# Minibinder mutations against a DUF4625 domain-containing protein

Target sequence: MKITLKYVFFLSLLAIITSCSSDDSNDKDEEKPTISINYTQGFPQPCTLLKKGETYNFRAQVTDNKALASYSLDMHHNFDHHTHDDQEGECNLYPVKQAVNPFIYMENFTVPEGSTSYEINVSLTIPDDIDTGDYHCAYSVTDKTGWQSRTSIDIKIVD

Starting binder sequence: QKYPDFSEEALDAMEEILSGEPLSDQEFYRRYLAFKKDLPSDEAWDLLQDYRRYAFLNPDLTFREYLKFVNQ

Predicted complex (target, then binder):
């Protein structure tokens, strides 16, 4: 079967975690990676204003009790005031509006093999030609066993 | 279930949005907008993005296989 080492590994680990040699009571609640922006350089903090044309370092600490595999940074507009299930914090939202040219971004990254702790640090320039307004910024992290965590942070993009 | 049950028409639309590698995130978003009228909710966008994140490390994983997996 060509669903290969990665796919079979992913499904096997999620469907039959205990197929491995040790066999113990593998507890699913212990396997999700963690994401934190709760430190001095953590960014963005809820309700941060990002200016068009400026460059920011997006930073978060991620951990996993086994091994990290990948992470992503994404951003999309929230002009209709929708929410996500992993949303953190509350911000006073601007009035609802229609998008004309919203900023849409997602980028995936690998983590060095064997890492159980990593600091995300992504330099991102906010384009000049996009809509200002309310945005969701999110980190997602996937570990080697296929567990994923996500955290969404409300921000604003301004002139 | 993490995601709702989508009609076959909605699933087909999402597979069409996912077909071919986009040149940019803006192009991917424009594909989504072109089919948005056939999609029942903004949860389709979240599902598309979740699949793209998982498929980054699992290139042989199909969208429908992923959806079955996460909805168990």
């Amino acid at each position: 079967m060509k669903i290969t080492l990665k796919y079979v590994f992913f499904l096997s680990l999620l469907a039959i975690i205990t197929s491995c040699s040790s066999d113990d009571s593998n507890d699913k609640d212990e396997e999700k990676p963690t994401i934190s922006i709760n430190y001095t350089q953590g960014f963005p903090q809820p309700c941060t204003l990002l200016k068009k044309g400026e460059t920011y370092n997006f930073r978060a600490q991620v951990t996993d009790n086994k091994a990290l595999a990948s992470y992503s940074l994404d951003m999309h507009h929230n002009f209709d005031h929708h929410t996500h299930d992993d949303q953190e914090g509350e911000c006073n939202l601007y009035p609802v509006k229609q998008a004309v040219n919203p900023f849409i971004y997602m980028e995936n990254f690998t983590v060095p093999e064997g890492s159980t702790s990593y600091e995300i640090n992504v330099s991102l320039t906010i384009p000049d030609d996009i809509d200002t307004g309310d945005y969701h910024c999110a980190y997602s992290v996937t570990d080697k066993t296929g567990w994923q965590s996500r955290t969404s942070i409300d921000i604003k993009i301004v002139d | 279930q993490k995601y709702p049950d989508f009609s076959e028409e909605a699933l087909d639309a999402m597979e069409e949005i996912l077909s071919g590698e986009p040149l940019s995130d803006q192009e991917f978003y424009r594909r989504y907008l072109a089919f948005k009228k056939d999609l029942p909710s903004d949860e389709a966008w979240d599902l598309l993005q979740d699949y793209r994140r998982y498929a980054f490390l699992n290139p042989d994983l199909t969208f429908r296989e992923y959806l079955k997996f996460v909805n168990q």

All structures and outcomes here are computed predictions about the binding interface, not measurements.

## Candidate 1: Tyr29→Asp

Binder Tyr29, in helix 2, hydrogen-bonds to target His77 and lies against His77, Pro102 and Ile104. Under Tyr29→Asp, predicted binding is worse than for the starting design, which remains the reference. The candidate cannot be placed reliably on the target. A short, charged side chain probably cannot cover this largely nonpolar patch as the ring does.

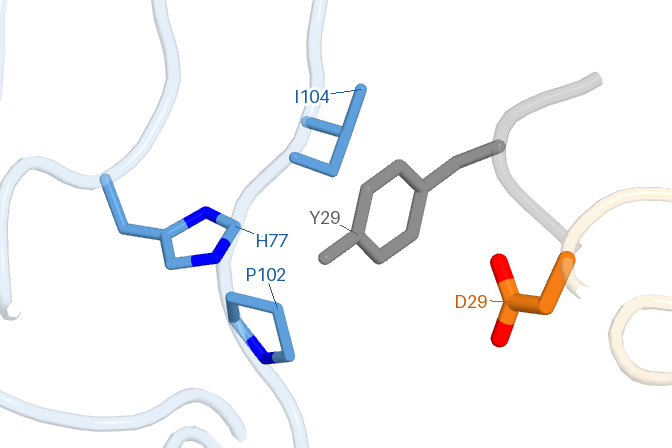
Tyr29→Asp overlaid on the earlier pose near target His77, Pro102 and Ile104, with the old side chain gray, the new one orange and target residues blue. Only one of the repeated predictions is pictured each time, with dashes for its possible hydrogen bonds; only those that persist from model to model count as bonds in the text.

## Candidate 2: Asp25→Asn

Binder Asp25, in helix 2, rests on target Ile104, Tyr105 and Met106 and hydrogen-bonds to the Met106 backbone. The Asp25→Asn variant's predicted hold is far firmer, and it becomes the reference.

Asn25 keeps these contacts, but the pose shifts. Binder Trp45 reaches target His76 and binder Asp46 forms a salt bridge with target Arg150, while binder Gln26 loses its hydrogen bond to the target Pro102 backbone. A neutral amide is probably easier to bury here than a carboxylate, and it can donate hydrogen bonds as well as accept them.

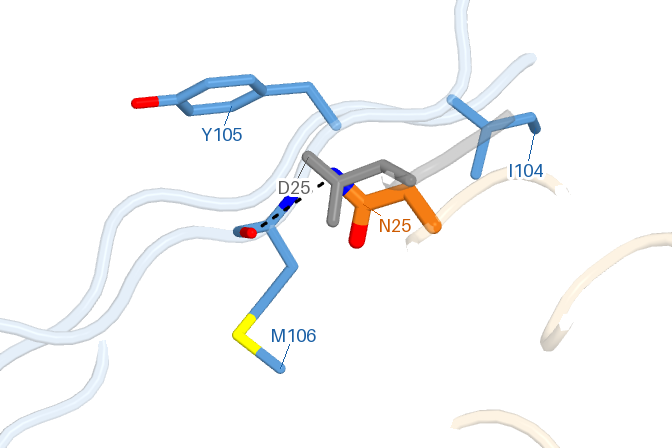
Asp25→Asn beside target Ile104, Tyr105 and Met106.

## Candidate 3: Asp42→Gly

Binder Asp42, in helix 3, sits near the like-charged target Asp80. Asp42→Gly is expected to make a superior binder and is carried forward. Gly42 has no lasting target contact, and in the shifted pose binder Arg53 loses its hydrogen bond to target Ser140. Relief of charge repulsion is the likely benefit.

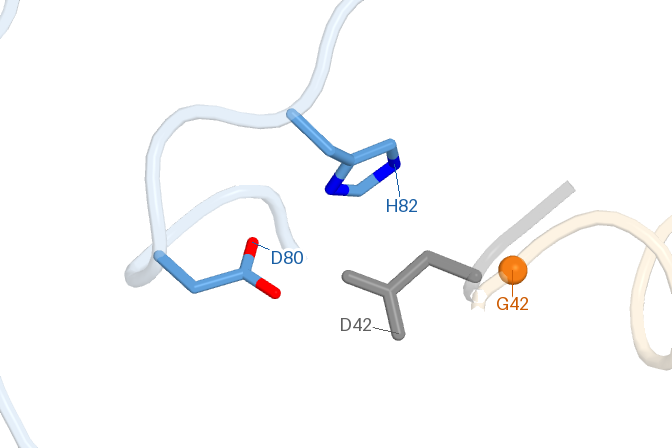
Asp42→Gly near target Asp80 and His82.

## Candidate 4: Phe28→Leu

Binder Phe28, in helix 2, makes no consistent target contact. Predicted binding is diminished by Phe28→Leu, so the reference stays.

Leu28 also stays off the target, but the pose moves. Binder Gln26 gains contacts with target Pro102 and Ile104, while binder Asn25 and Tyr29 lose their hydrogen bonds to target Met106 and His77, respectively. The phenyl ring may support helix 2 from within the binder.

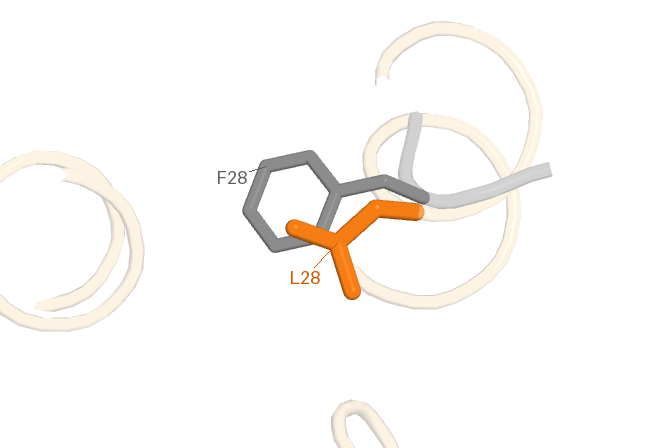
Phe28→Leu, with the old binder overlaid on the new pose.

## Candidate 5: Leu57→Gln

Binder Leu57, in helix 3, lies against target Ala69 and Ser70. Leu57→Gln greatly weakens predicted affinity and is dropped. Gln57 touches the same residues, but the pose shifts, breaking the hydrogen bonds from binder Gln49 to target Asp74 and from binder Arg53 to target Ser72. Leucine's branched, nonpolar shape probably seats the helix better on these small side chains.

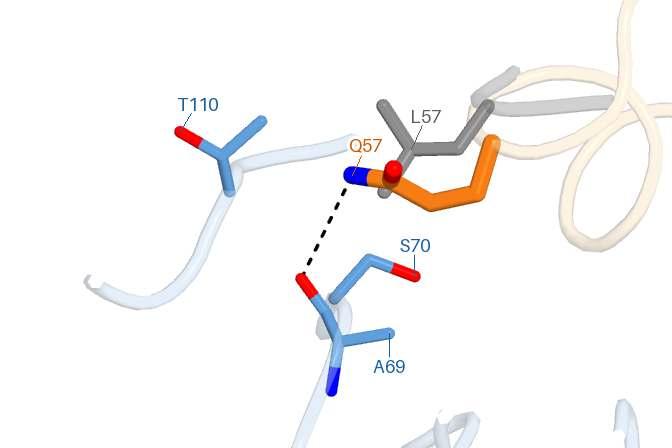
Leu57→Gln beside target Ala69, Ser70 and Thr110.

## Candidate 6: Leu48→Met

Binder Leu48, in helix 3, has no regular contact with the target. Leu48→Met seems not to matter for predicted binding, and the reference is unchanged. Met48 makes no lasting contact either, and a similar hydrophobic residue is presumably easy to accommodate.

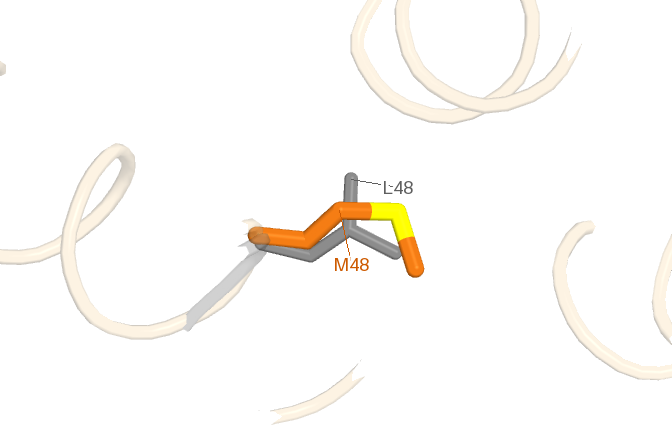
Leu48→Met, with the old binder overlaid on the new pose.

## Candidate 7: Asp46→Leu + Arg53→Ile + Phe56→Gln + Leu57→Ile

These binder positions all lie in helix 3. Asp46 grazes target His84 and Arg150. Arg53 forms a salt bridge with target Asp74, hydrogen-bonds to Ser72 and touches Met106 and Ser140, though it is near the like-charged Arg150. Phe56 covers target Ser70, Asn108, Phe109 and Thr110, and Leu57 meets target Ala69 and Ser70.

Under these mutations, predicted binding is far worse, and none is kept. No dependable binding pose emerges. Losing both a salt-bridging arginine and a broad aromatic surface is a plausible cause, though the individual effects cannot be separated.

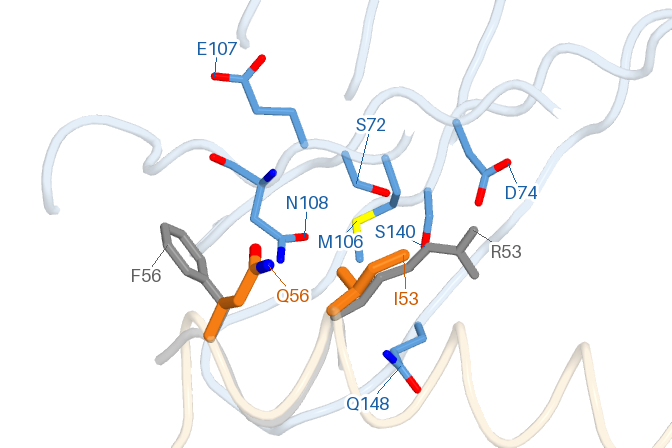
Arg53→Ile and Phe56→Gln overlaid on the earlier pose near target Ser72, Asp74, Met106 and Asn108.

## Candidate 8: Glu43→Val + Gln49→Asn + Ala55→Arg + Leu61→Val

Binder Gln49, in helix 3, hydrogen-bonds to target Asp74. Glu43 and Ala55 in that helix and Leu61 in the following loop have no stable target contacts. Judged against the reference, this variant's modelled hold is firmer, and it becomes the new reference.

Asn49 only brushes target Met106, and the other new residues stay off the target. In helix 4, binder Tyr66 gains contact with target Gln148 and binder Phe69 with target Gly146, while binder Tyr54 leaves Gln148. The gain may come from this repacking or from the binder's reduced negative charge, but no single mutation can be credited.

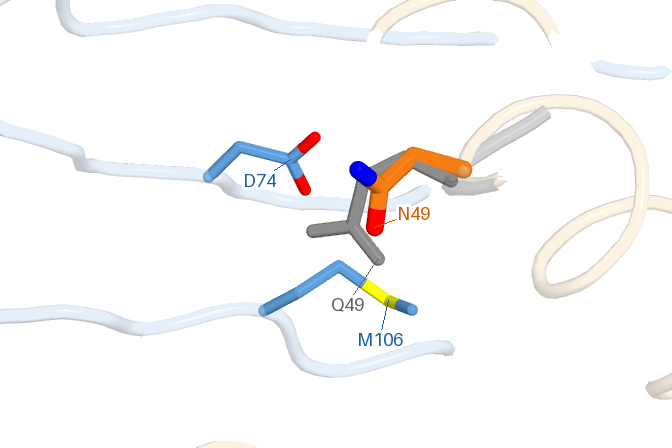
Gln49→Asn near target Asp74 and Met106.

## Candidate 9: Met14→Phe

Binder Met14, in helix 1, does not engage the target. Met14→Phe is predicted to make an inferior binder and is set aside. Phe14 is also off the interface, yet binder Asn25 loses contact with target Ile104. The rigid ring may disturb the binder's internal packing enough to affect helix 2.

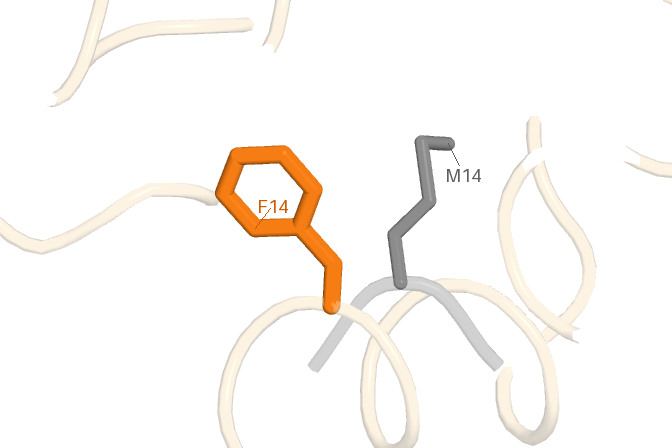
Met14→Phe, with the old binder overlaid on the new pose.

## Candidate 10: Ala34→Gln

Binder Ala34, in helix 2, has no persistent target contact. Predicted binding is essentially unaffected by Ala34→Gln, and the reference stands. Gln34 finds no partner on the target, and both residues suit a helix, which may explain the tolerance.

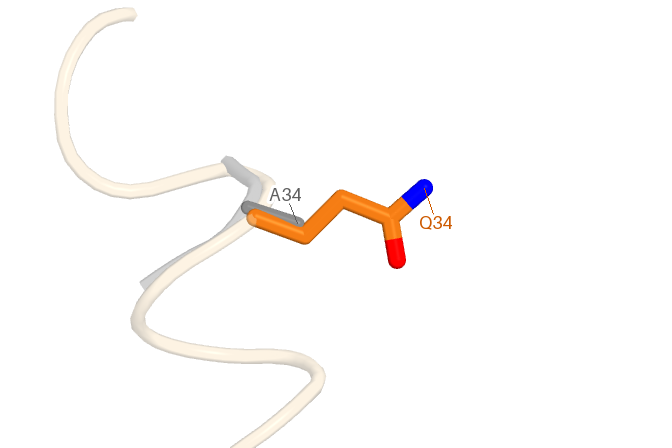
Close-up of Ala34→Gln.

## Candidate 11: Phe28→Leu

This mutation recurs on the current reference, where binder Phe28 still lacks a stable target contact. Phe28→Leu sharply weakens predicted affinity and is discarded. Leu28 makes no contact either, so the interface contacts do not explain the drop. A loss in both backgrounds is consistent with a structural role for the ring.

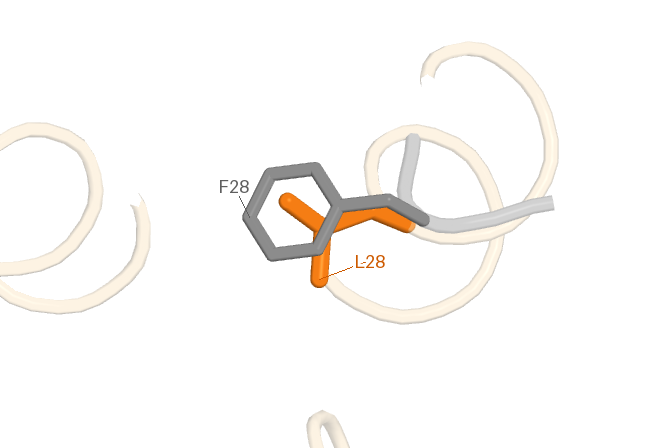
Close-up of Phe28→Leu.

## Candidate 12: Asn25→His + Asp46→Leu + Asp50→Val + Phe56→Leu

Binder Asn25 rests on target Ile104 to Met106 and bonds to the Met106 backbone. In helix 3, binder Asp46 and Asp50 form salt bridges with target Arg150, and the Asp50 backbone hydrogen-bonds to target Gln148. Binder Phe56 covers target Ser70 and Asn108 to Thr110.

The combination seems to hurt predicted binding badly and is not kept. Its position on the target is uncertain. Nonpolar residues cannot pair with Arg150, which may contribute, but the changes at binder positions 25 and 56 could matter as much.

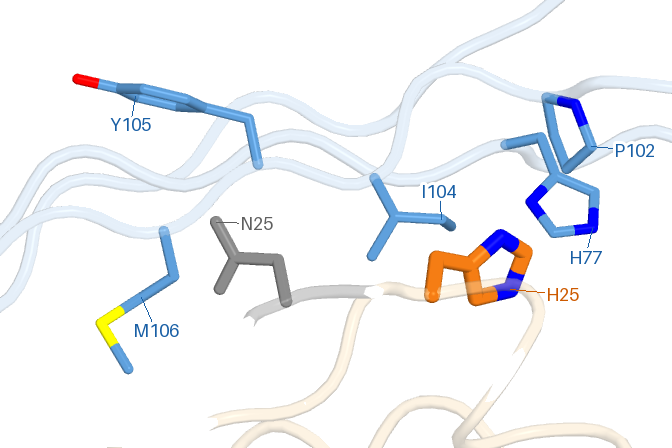
Asn25→His overlaid on the earlier pose near target Ile104, Tyr105 and Met106.

## Candidate 13: Asp5→Gly

Binder Asp5, in the N-terminal loop, makes no sustained target contact. Under Asp5→Gly, predicted binding is about the same, so the reference stays. Gly5 remains off the target. Binder Tyr3 gains a hydrogen bond to target Arg150, perhaps through added loop flexibility, with no clear benefit.

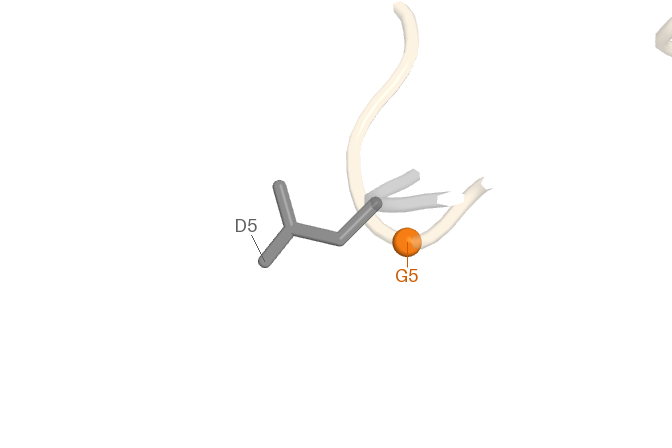
Close-up of Asp5→Gly.

## Candidate 14: Arg55→Lys

Binder Arg55, in helix 3, has no regular partner on the target. The Arg55→Lys variant's computed hold is looser than the reference's, and it is dropped.

Lys55 makes no lasting contact, but the pose shifts. Binder Asn25 leaves target Ile104 and Tyr105, while binder Gln26, Phe28 and Tyr29 reach target Asn101, Ile104 and Ala99, respectively. Since the charge is unchanged, arginine's shape or hydrogen bonding within the binder may be what matters.

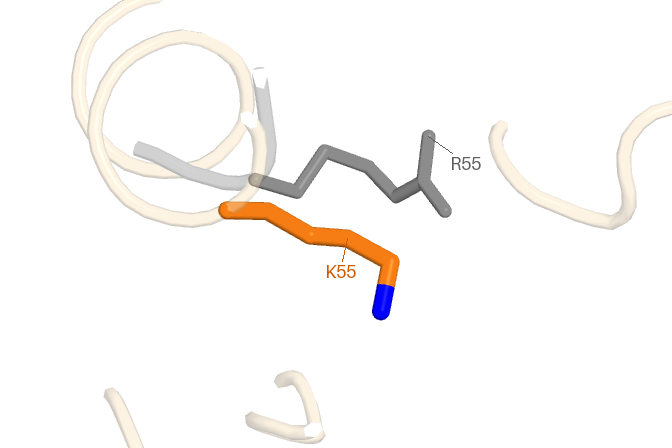
Arg55→Lys, with the old binder overlaid on the new pose.

## Candidate 15: Asp50→Asn + Tyr54→Trp + Leu57→Asn + Phe69→Met

Binder Asp50 engages target Arg150 and Gln148, binder Tyr54 and Phe69 lie against target Gly146, and binder Leu57 meets target Ala69 and Ser70. Together, the mutations are expected to make the binder inferior to the reference, which is retained.

Asn57 hydrogen-bonds to target Ser70, but Asn50, Trp54 and Met69 have no stable contacts. Binder Asp46 loses its packing with target Arg150, and binder Arg53 switches its hydrogen bond from target Ser72 to Ser140. The new polar contacts probably do not repay the lost salt bridge and packing.

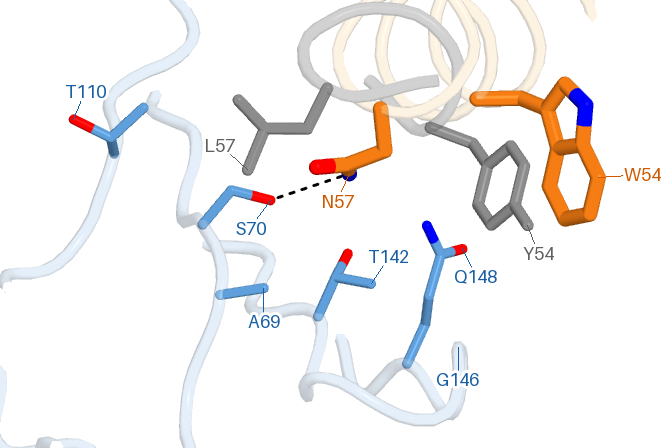
Leu57→Asn and Tyr54→Trp near target Ala69, Ser70, Gly146 and Gln148.

## Candidate 16: Gln26→Phe + Asn49→Leu + Tyr54→Gln + Phe69→Asn

Binder Gln26 and Asn49 lightly touch target Ile104 and Met106, respectively, while binder Tyr54 and Phe69 rest on target Gly146. Modelled binding is diminished by this set, and it is not carried forward.

Leu49 settles against target Asp74 and Met106. Phe26 only skims target Val100 and Asn101, Gln54 grazes target Gln148, and Asn69 loses contact. In the shifted pose, binder Asn25 trades target Ile104 and Tyr105 for Phe103, and binder Phe28 reaches target Ile104 and Met106. Glycine leaves its backbone open to flat rings, so removing the aromatics over Gly146 may be part of the cost.

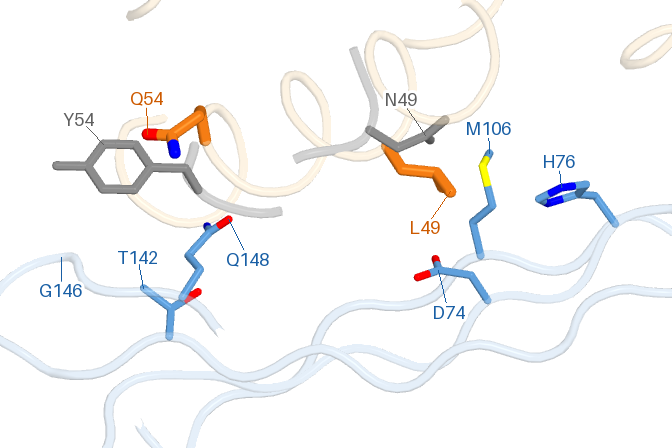
Asn49→Leu and Tyr54→Gln near target Asp74, Met106, Gly146 and Gln148.

## Candidate 17: Asn25→Asp + Trp45→Tyr + Phe56→Arg + Leu57→Gln

Binder Asn25 sits on target Ile104 to Met106, and binder Trp45, in helix 3, touches target His76 and Ile104. Binder Phe56 and Leu57 cover the patch around target Ser70. These mutations greatly weaken predicted affinity, and the reference holds.

No trustworthy pose results. Asp25 and Gln57 each fared much worse than the reference residue in earlier single comparisons, so both are likely contributors. The effects of Tyr45 and Arg56 remain unresolved.

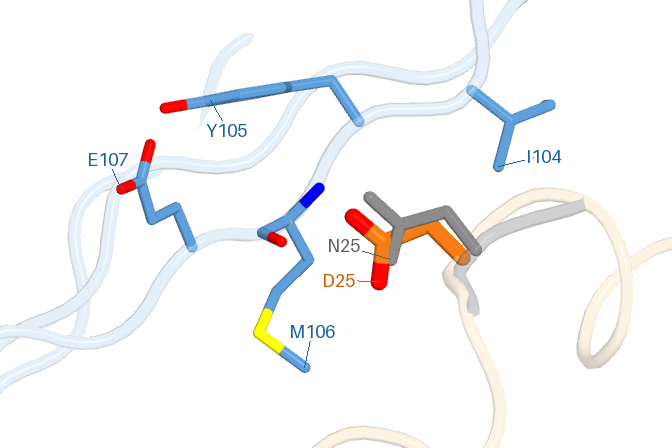
Asn25→Asp overlaid on the earlier pose near target Ile104, Tyr105 and Met106.

## Candidate 18: Tyr3→Ala + Asp46→Glu + Asp50→Asn + Leu57→Met

Binder Tyr3, in the N-terminal loop, brushes target Arg150, with which binder Asp46 and Asp50 form salt bridges. Binder Leu57 lies on target Ala69 and Ser70. This set seems to hurt predicted binding severely and is discarded.

Glu46 hydrogen-bonds to target His84 instead, and Ala3 loses contact. Asn50 makes only slight contact with target Gln148, as does Met57 with target Ala69 and Ser70. The pose shifts, moving binder Asn25 to hydrogen bonds with target Asn101 and the Pro102 and Ile104 backbones. Losing the salt bridges to Arg150 is a likely factor, even though position 46 stays acidic.

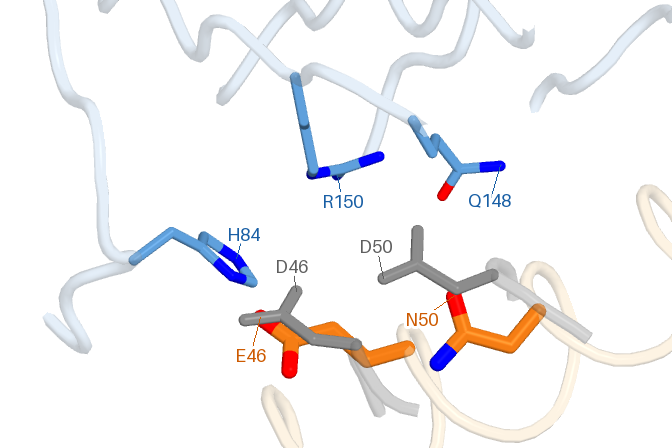
Asp46→Glu and Asp50→Asn near target His84, Gln148 and Arg150.

## Candidate 19: Lys2→Tyr + Asn25→Glu + Leu39→Tyr + Tyr54→Phe

Binder Lys2, in the N-terminal loop, lies near the like-charged target Arg150, and binder Leu39, in another loop, is off the interface. Binder Asn25 bonds to the target Met106 backbone, and binder Tyr54 rests on target Gly146. Under these mutations, predicted binding is far worse, and the reference is kept.

Tyr2 grazes target Trp147, Tyr39 makes no contact, and Phe54 stays on Gly146. Glu25 still touches target Ile104 to Met106 but lacks the backbone hydrogen bond. Binder Tyr29 and Tyr66 lose packing with target Pro102 and Gln148, respectively, although binder Gln26 and Asp50 gain contacts with those residues. An acid at position 25 is again a plausible liability, though it is not isolated here.

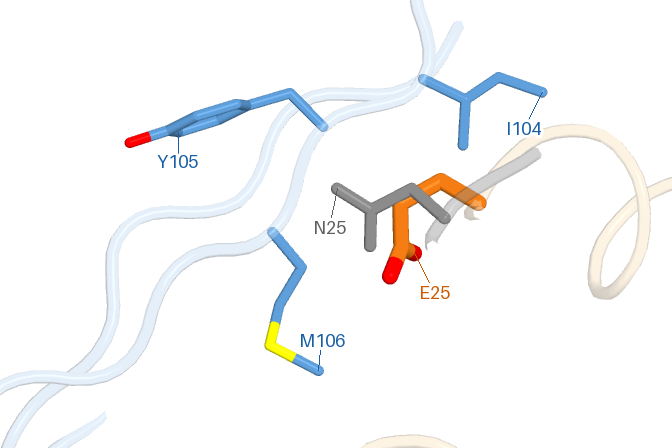
Asn25→Glu beside target Ile104, Tyr105 and Met106.

## The resulting design

The best design overall is candidate 8, which carries Asp25→Asn + Asp42→Gly + Glu43→Val + Gln49→Asn + Ala55→Arg + Leu61→Val. Its interface is modelled with confidence, and it is predicted to bind far better than the starting design.

Final binder sequence: QKYPDFSEEALDAMEEILSGEPLSNQEFYRRYLAFKKDLPSGVAWDLLNDYRRYRFLNPDVTFREYLKFVNQ

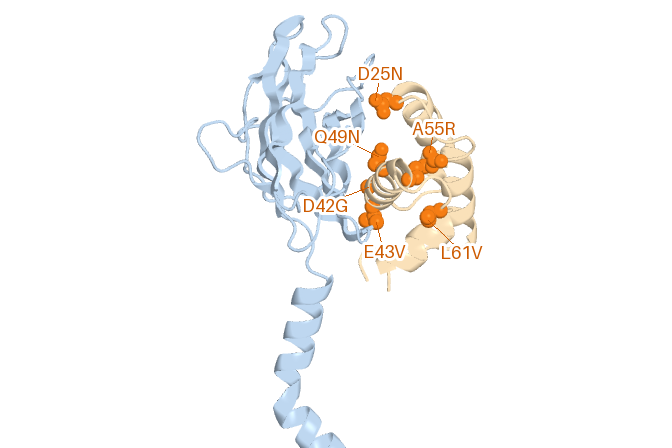
The whole final complex, with the target pale blue, the binder pale orange and side chains that differ from the start as orange spheres.

## What the predictions favor against this target

Single mutations give the clearest guidance. The predictions favor a neutral amide at binder position 25, against target Ile104 to Met106, and an aromatic residue able to hydrogen-bond at 29, by target His77. Leucine suits position 57, over target Ala69 and Ser70.

Other preferences rest on modelled contacts and combined mutations. Aspartates at binder positions 46 and 50 pair with target Arg150, and arginine at 53 pairs with target Asp74. Binder Arg52 rests on target Met106. Aromatic binder side chains supply much of the remaining interface: Trp45 on target His76 and Ile104, Phe56 on target Ser70 and Asn108 to Thr110, and Tyr54, Tyr66 and Phe69 around target Gly146 and Gln148.

The predictions disfavor acids at binder positions 25 and 29, an acid at 42 near target Asp80, and glutamine at 57. Away from the interface, binder positions 5, 34 and 48 tolerate the substitutions tried, but Met14, Phe28 and Arg55 are best retained even though they make no lasting contact with the target.